# Swapping Residues at a Nanobody Interface: Aldoketomutase

The target is aldoketomutase from Bacillota, and the chain shown may be one domain of it.

Target sequence: MKFDHFNFNVLDLEKSLAFYKEALGLEPVRRKEGDGFTLVYLGDGTGGFALELTWMHGRTEKYDLGEGEFHLALTTADIEAAHKKHEQMGCICFENPAMGIYFIEDPDGYWIEIVPQR

Starting nanobody, the first parent sequence, with both chains numbered sequentially: QVQLVESGGGLVQAGGSLRLSCAVSGRISKRLVVGWFRQAPGKEREFVATILLFPGMPLYADSVKGRFTISRDTAKNMVFLQMNSLKIEDTALYYCAVQDSKRVKLTEDEEEYAYWGQGTQVTVSS

Every structure and binding effect described here is computed; nothing was measured.

## Trial 1: P55L

The first swap, P55L, changes a residue in the nanobody's second binding loop, CDR2. It brings a predicted gain, so Leu55 joins the parent sequence. Pro55 makes only slight contact with the target's Glu69, whereas Leu55 rests against Phe103, a strand residue. Next door, the binder's Phe54 leaves Glu67 and now touches Gly68 and Trp111. A plausible reason for the gain is that leucine offers a larger greasy surface to an aromatic neighbor.

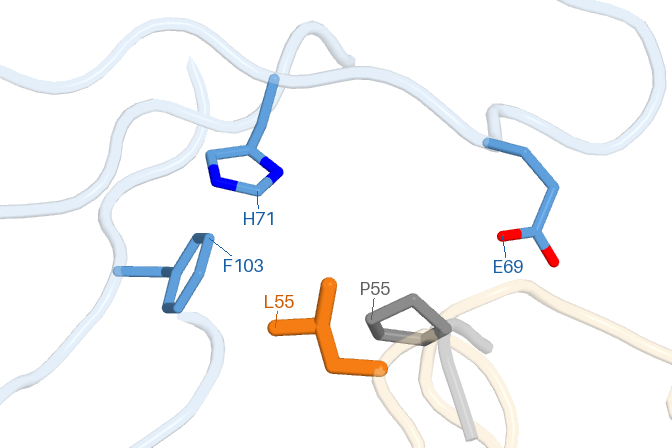
Close-up of P55L with the old side chain in gray, the new one in orange, and target residues Glu69, His71 and Phe103 in blue. In every panel, a dashed line is a polar contact in that particular model; only those that persist from model to model count as bonds in the text.

## Trial 2: V104T

V104T falls in CDR3, the third binding loop, where residue 104 lies alongside a target strand. Again the model predicts a gain, and Thr104 is kept. The backbone of residue 104 hydrogen-bonds with the backbones of Cys93 and Glu95 both before and after the swap. What changes is the side chain: Val104 touches the target's Phe94, and Thr104 does not. The binder's Val33, in CDR1, takes up contact with Phe94 instead. Perhaps a small, partly polar side chain is enough here because the backbone does the main work.

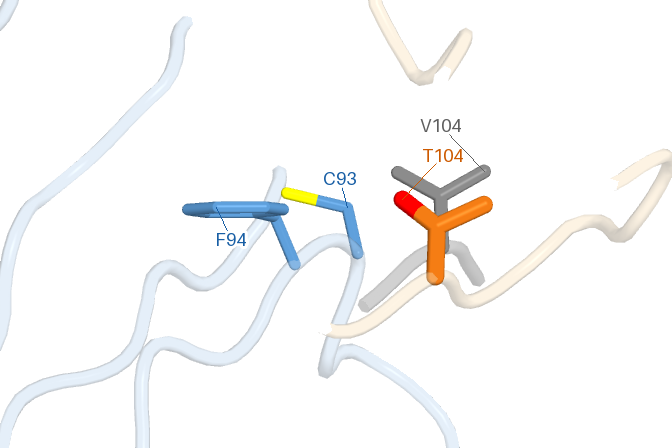
Close-up of V104T with target residues Cys93 and Phe94.

## Trial 3: R103Y

One position earlier in CDR3, R103Y replaces a positive charge with an aromatic ring. The result is a large predicted loss, and the parent sequence keeps Arg103. That arginine forms salt bridges with the target's Glu87 and Glu95 and lies against Ile92. Tyr103 still reaches Ile92 and Glu95, with a hydrogen bond to the latter, but both salt bridges are gone. The disturbance spreads to CDR1: Lys30 loses its hydrogen bond to the backbone of Gly109 and its contact with Trp111, while Arg31 picks up a bond to that same Gly109 backbone. With so much changing together, this trial alone cannot say whether the missing charge or the added ring matters more.

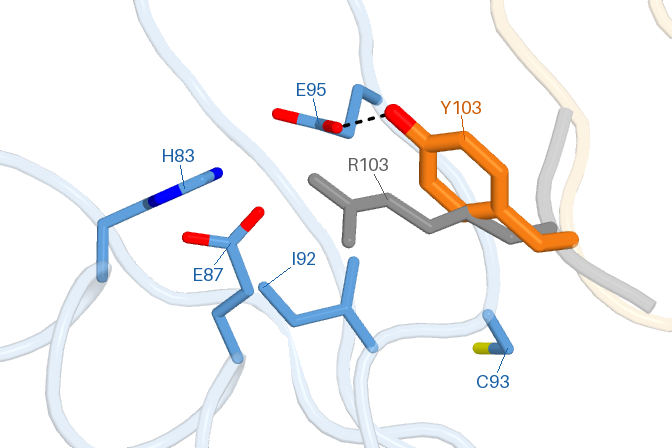
Close-up of R103Y with target residues His83, Glu87, Ile92, Cys93 and Glu95.

## Trial 4: R103V

R103V puts a small, greasy side chain at the same spot. Predicted binding hardly moves, so the parent sequence stands. Val103 gives up both salt bridges, just as tyrosine does, yet keeps contact with Ile92 and Glu95. The binder's Lys105 also drops its contact with Pro97. Since valine lacks the charge too, losing the salt bridges cannot by itself account for tyrosine's large loss; the bulk of the ring is a likelier contributor.

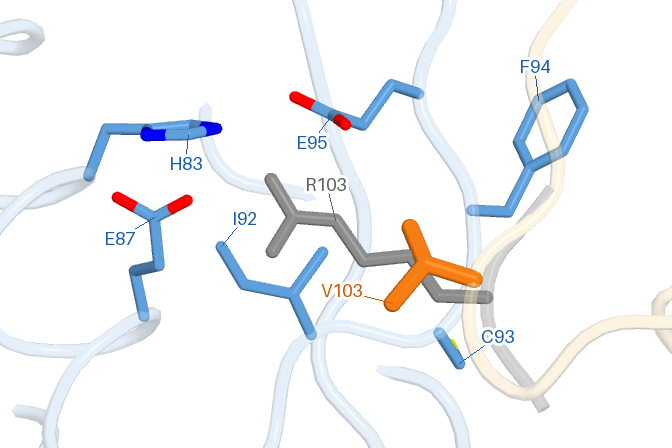
Close-up of R103V with target residues His83, Glu87, Ile92, Cys93, Phe94 and Glu95.

## Trial 5: L106M

L106M exchanges one greasy side chain for another in CDR3. It gives a predicted loss and is not carried forward. Both Leu106 and Met106 lie against the target's Phe94 and Asn96, and both keep the backbone-to-backbone hydrogen bond with Glu95. Lys105 lets go of Pro97, but the same contact disappears in R103V at little cost, so it is a weak explanation. Methionine's longer, more flexible chain may simply fill this space less well.

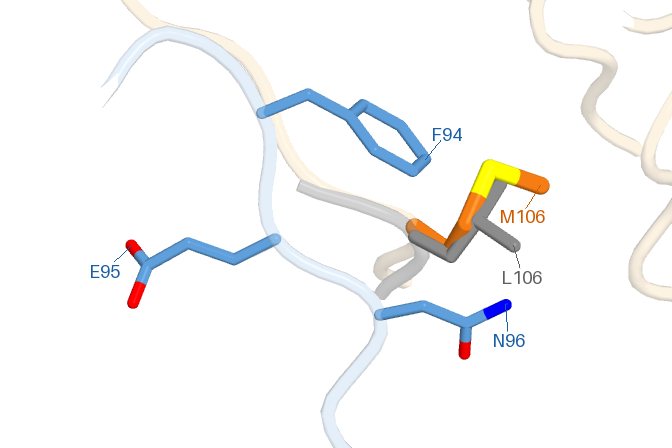
Close-up of L106M with target residues Phe94, Glu95 and Asn96.

## Trial 6: K102R

With K102R, one positively charged CDR3 residue replaces another. The prediction is essentially unchanged, and Lys102 stays. This side chain sits at the margin of the interface: lysine only grazes the target's Ile92 and Cys93, and arginine only grazes Cys93. A swap that preserves charge where there is so little contact would be expected to matter little.

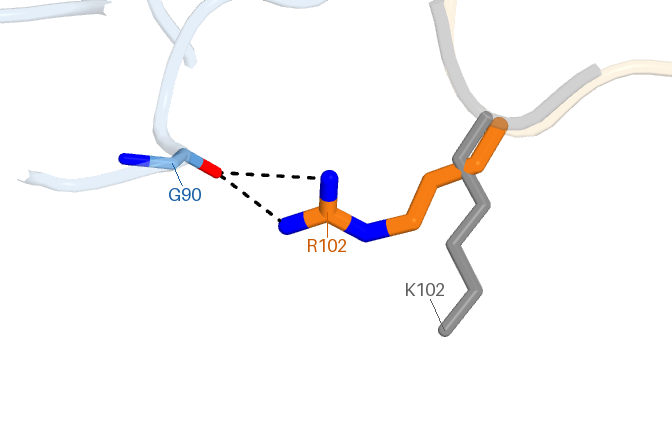
Close-up of K102R with target residue Gly90.

## Trial 7: K105M

K105M removes a positive charge from CDR3 while keeping a long, flexible side chain. No clear change is predicted, and the parent sequence retains Lys105. Either residue lies against Glu95, on a target strand, and Pro97, at a helix. Because methionine matches lysine without any charge, the chain's length and flexibility seem to count for more here than its attraction to Glu95.

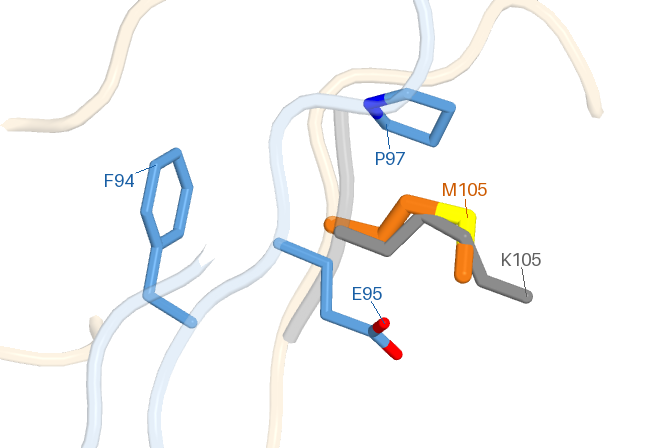
Close-up of K105M with target residues Phe94, Glu95 and Pro97.

## Trial 8: L106F

L106F returns to the leucine beside Phe94, this time with an aromatic ring. A large loss is predicted, and Leu106 remains. In the parent sequence, this residue touches Phe94 and Asn96 and pairs through its backbone with Glu95. For the phenylalanine version, the model cannot settle on a reliable arrangement, so there are no new contacts to compare. The ring may be too bulky for the space leucine occupies.

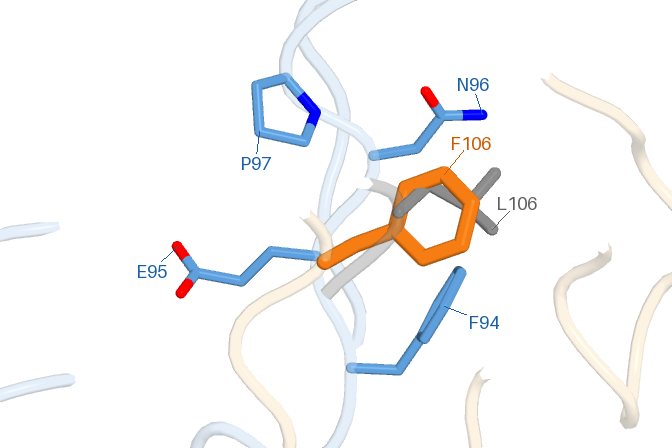
Close-up of L106F, the variant laid onto the earlier design's pose, with target residues Phe94, Glu95, Asn96 and Pro97.

## Trial 9: V33Q

V33Q places a polar side chain in CDR1 where a greasy one had been. Predicted binding falls sharply, and Val33 is retained. Val33 touches the target's Phe94, the contact it gained alongside Thr104. With Gln33, the predicted placement is too uncertain to interpret. Glutamine's polar end is probably a poor partner for an aromatic ring.

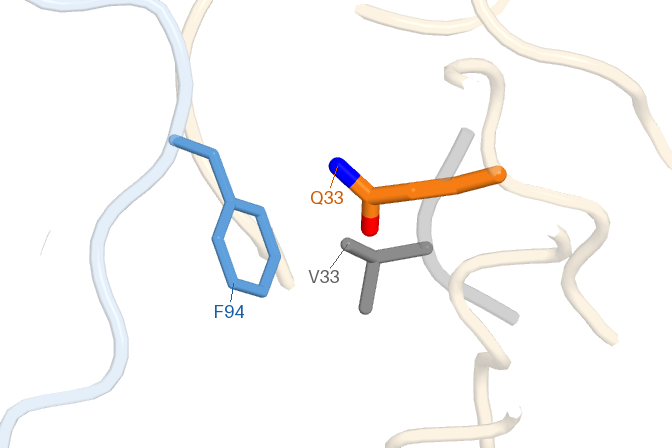
Close-up of V33Q with target residue Phe94.

## Trial 10: L106S

L106S tests a small, polar side chain at position 106. This too is a large predicted loss, leaving the parent sequence as it was. Leu106 supplies greasy contact to Phe94 as well as touching Asn96, and serine has little to offer in its place. Once more, no trustworthy binding arrangement emerges, so the fate of the individual contacts is unknown. Serine is likely too small and too polar for this site.

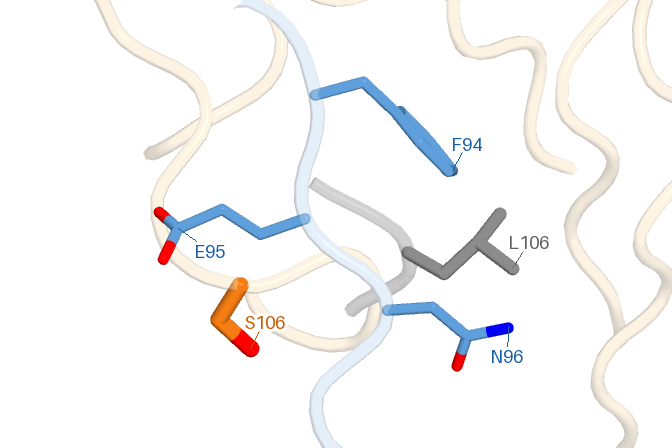
Close-up of L106S, the variant laid onto the earlier design's pose, with target residues Phe94, Glu95 and Asn96.

## Trial 11: K105W

K105W brings a large aromatic side chain to position 105. The outcome is a predicted loss, and Lys105 stays. The contacts do not reveal why: Trp105 touches Glu95 and Pro97, exactly as lysine does. Its rigid bulk may carry a cost that a list of contacts misses.

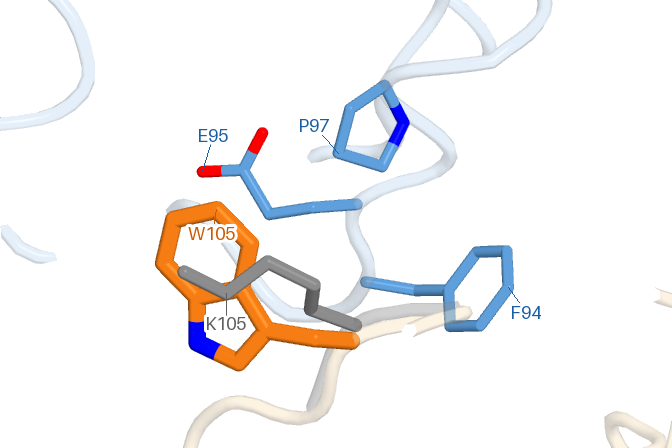
Close-up of K105W with target residues Phe94, Glu95 and Pro97.

## Trial 12: K105H

K105H offers a smaller ring at the same position. It also produces a predicted loss and is set aside. His105 still touches Glu95 but no longer reaches Pro97. Taken with lysine, methionine and tryptophan, the pattern suggests that a flexible chain suits this spot better than a ring.

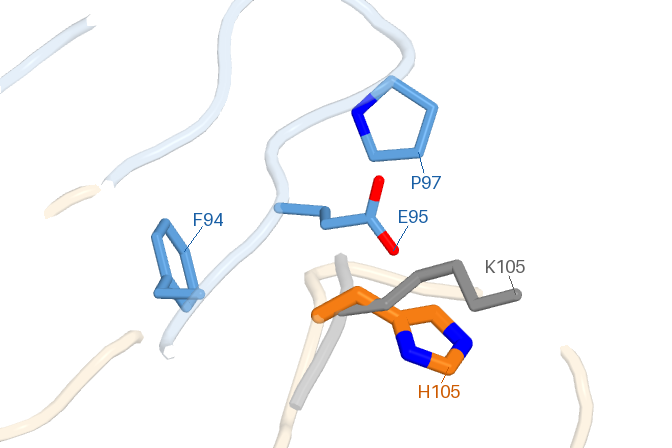
Close-up of K105H with target residues Phe94, Glu95 and Pro97.

## Trial 13: L55I

L55I revisits the CDR2 leucine, moving the branch of the side chain closer to the backbone. The model predicts a loss, so Leu55 holds its place. Leu55 spans Phe103 and Trp111; Ile55 keeps only Phe103. Nearby, the binder's Met57 gains contact with Asn96, evidently without making up the difference. Although the two side chains are equally greasy, leucine's shape appears to reach the aromatic pair better.

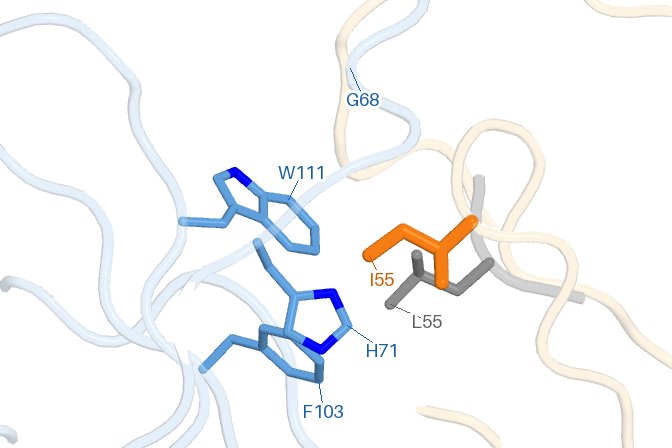
Close-up of L55I with target residues Gly68, His71, Phe103 and Trp111.

## Trial 14: R31N

In CDR1, R31N trades a long, charged side chain for a short, neutral, polar one. A predicted gain follows, and Asn31 enters the parent sequence. Arg31 forms a salt bridge with the target's Glu105 and lies against Trp111. Asn31 gives up the salt bridge, keeps Trp111, and uses its side chain to hydrogen-bond to the backbone of Cys93. A compact polar group may suit this site better than a long charged one.

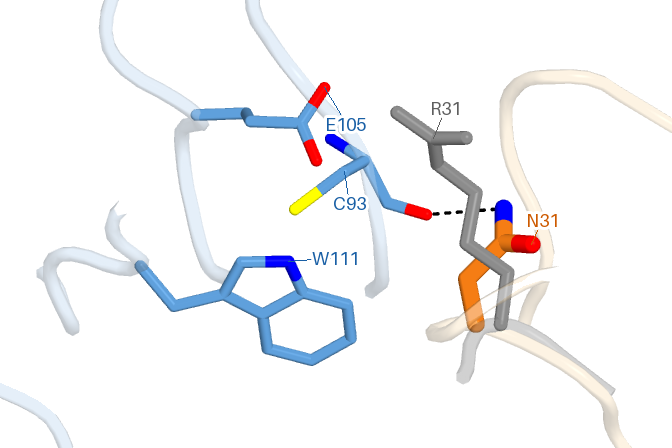
Close-up of R31N with target residues Cys93, Glu105 and Trp111.

## Trial 15: F54V

F54V shrinks a greasy CDR2 side chain beside Leu55. This swap yields a predicted gain, and Val54 is adopted. Phe54 lies against Glu67, a charged residue in a target loop. Val54 instead touches Gly68 and Trp111, while the binder's framework residue Thr74 moves into contact with Glu67. One likely reason is that a greasy side chain is better spent on Trp111 than on a charged glutamate.

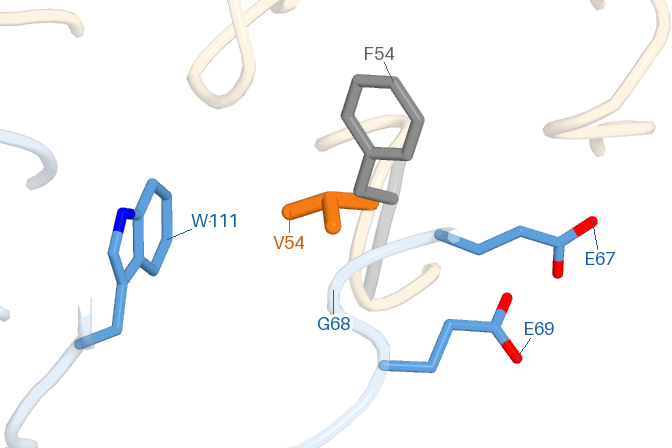
Close-up of F54V with target residues Glu67, Gly68, Glu69 and Trp111.

## The best design

The overall best is the nanobody carrying P55L, V104T, R31N and F54V, with a large predicted gain over the starting sequence.

Final nanobody sequence: QVQLVESGGGLVQAGGSLRLSCAVSGRISKNLVVGWFRQAPGKEREFVATILLVLGMPLYADSVKGRFTISRDTAKNMVFLQMNSLKIEDTALYYCAVQDSKRTKLTEDEEEYAYWGQGTQVTVSS

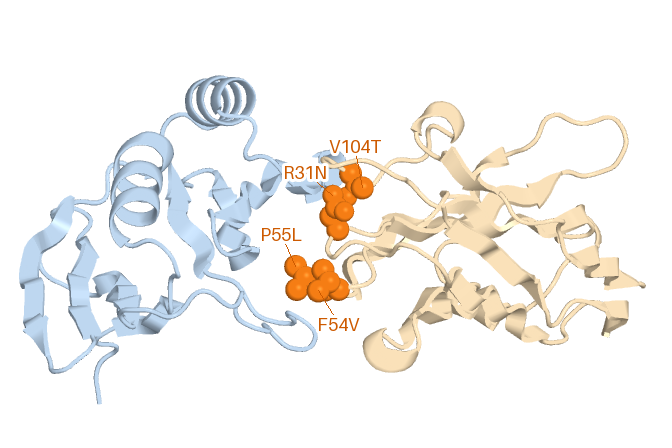
The whole final complex, with the target in pale blue, the binder in pale orange, and the side chains that differ from the start as orange spheres.

## What this target wants from a binder

The predictions favor a greasy center. Leu106 is the most demanding position tested: methionine costs something, and phenylalanine or serine a great deal. Val33 shares the target's Phe94 with it, and polar glutamine fares badly there. In CDR2, leucine at 55 does better than proline or isoleucine near Phe103 and Trp111, and valine at 54 does better than phenylalanine.

Around that center, polar groups have particular jobs. Threonine is favored over valine at 104, where the backbone pairs with the target strand. Asparagine is favored over arginine at 31, despite the lost salt bridge, so charge is not always worth keeping.

Arg103 faces Glu87 and Glu95, but valine performs about as well, so its salt bridges look helpful at most; tyrosine is the choice to avoid. At 105, lysine or methionine is preferable to tryptophan or histidine. Arg72 forms a salt bridge with Glu69 in the final model, and Leu52 touches Phe94 and Trp111, but neither was varied, so their importance remains open.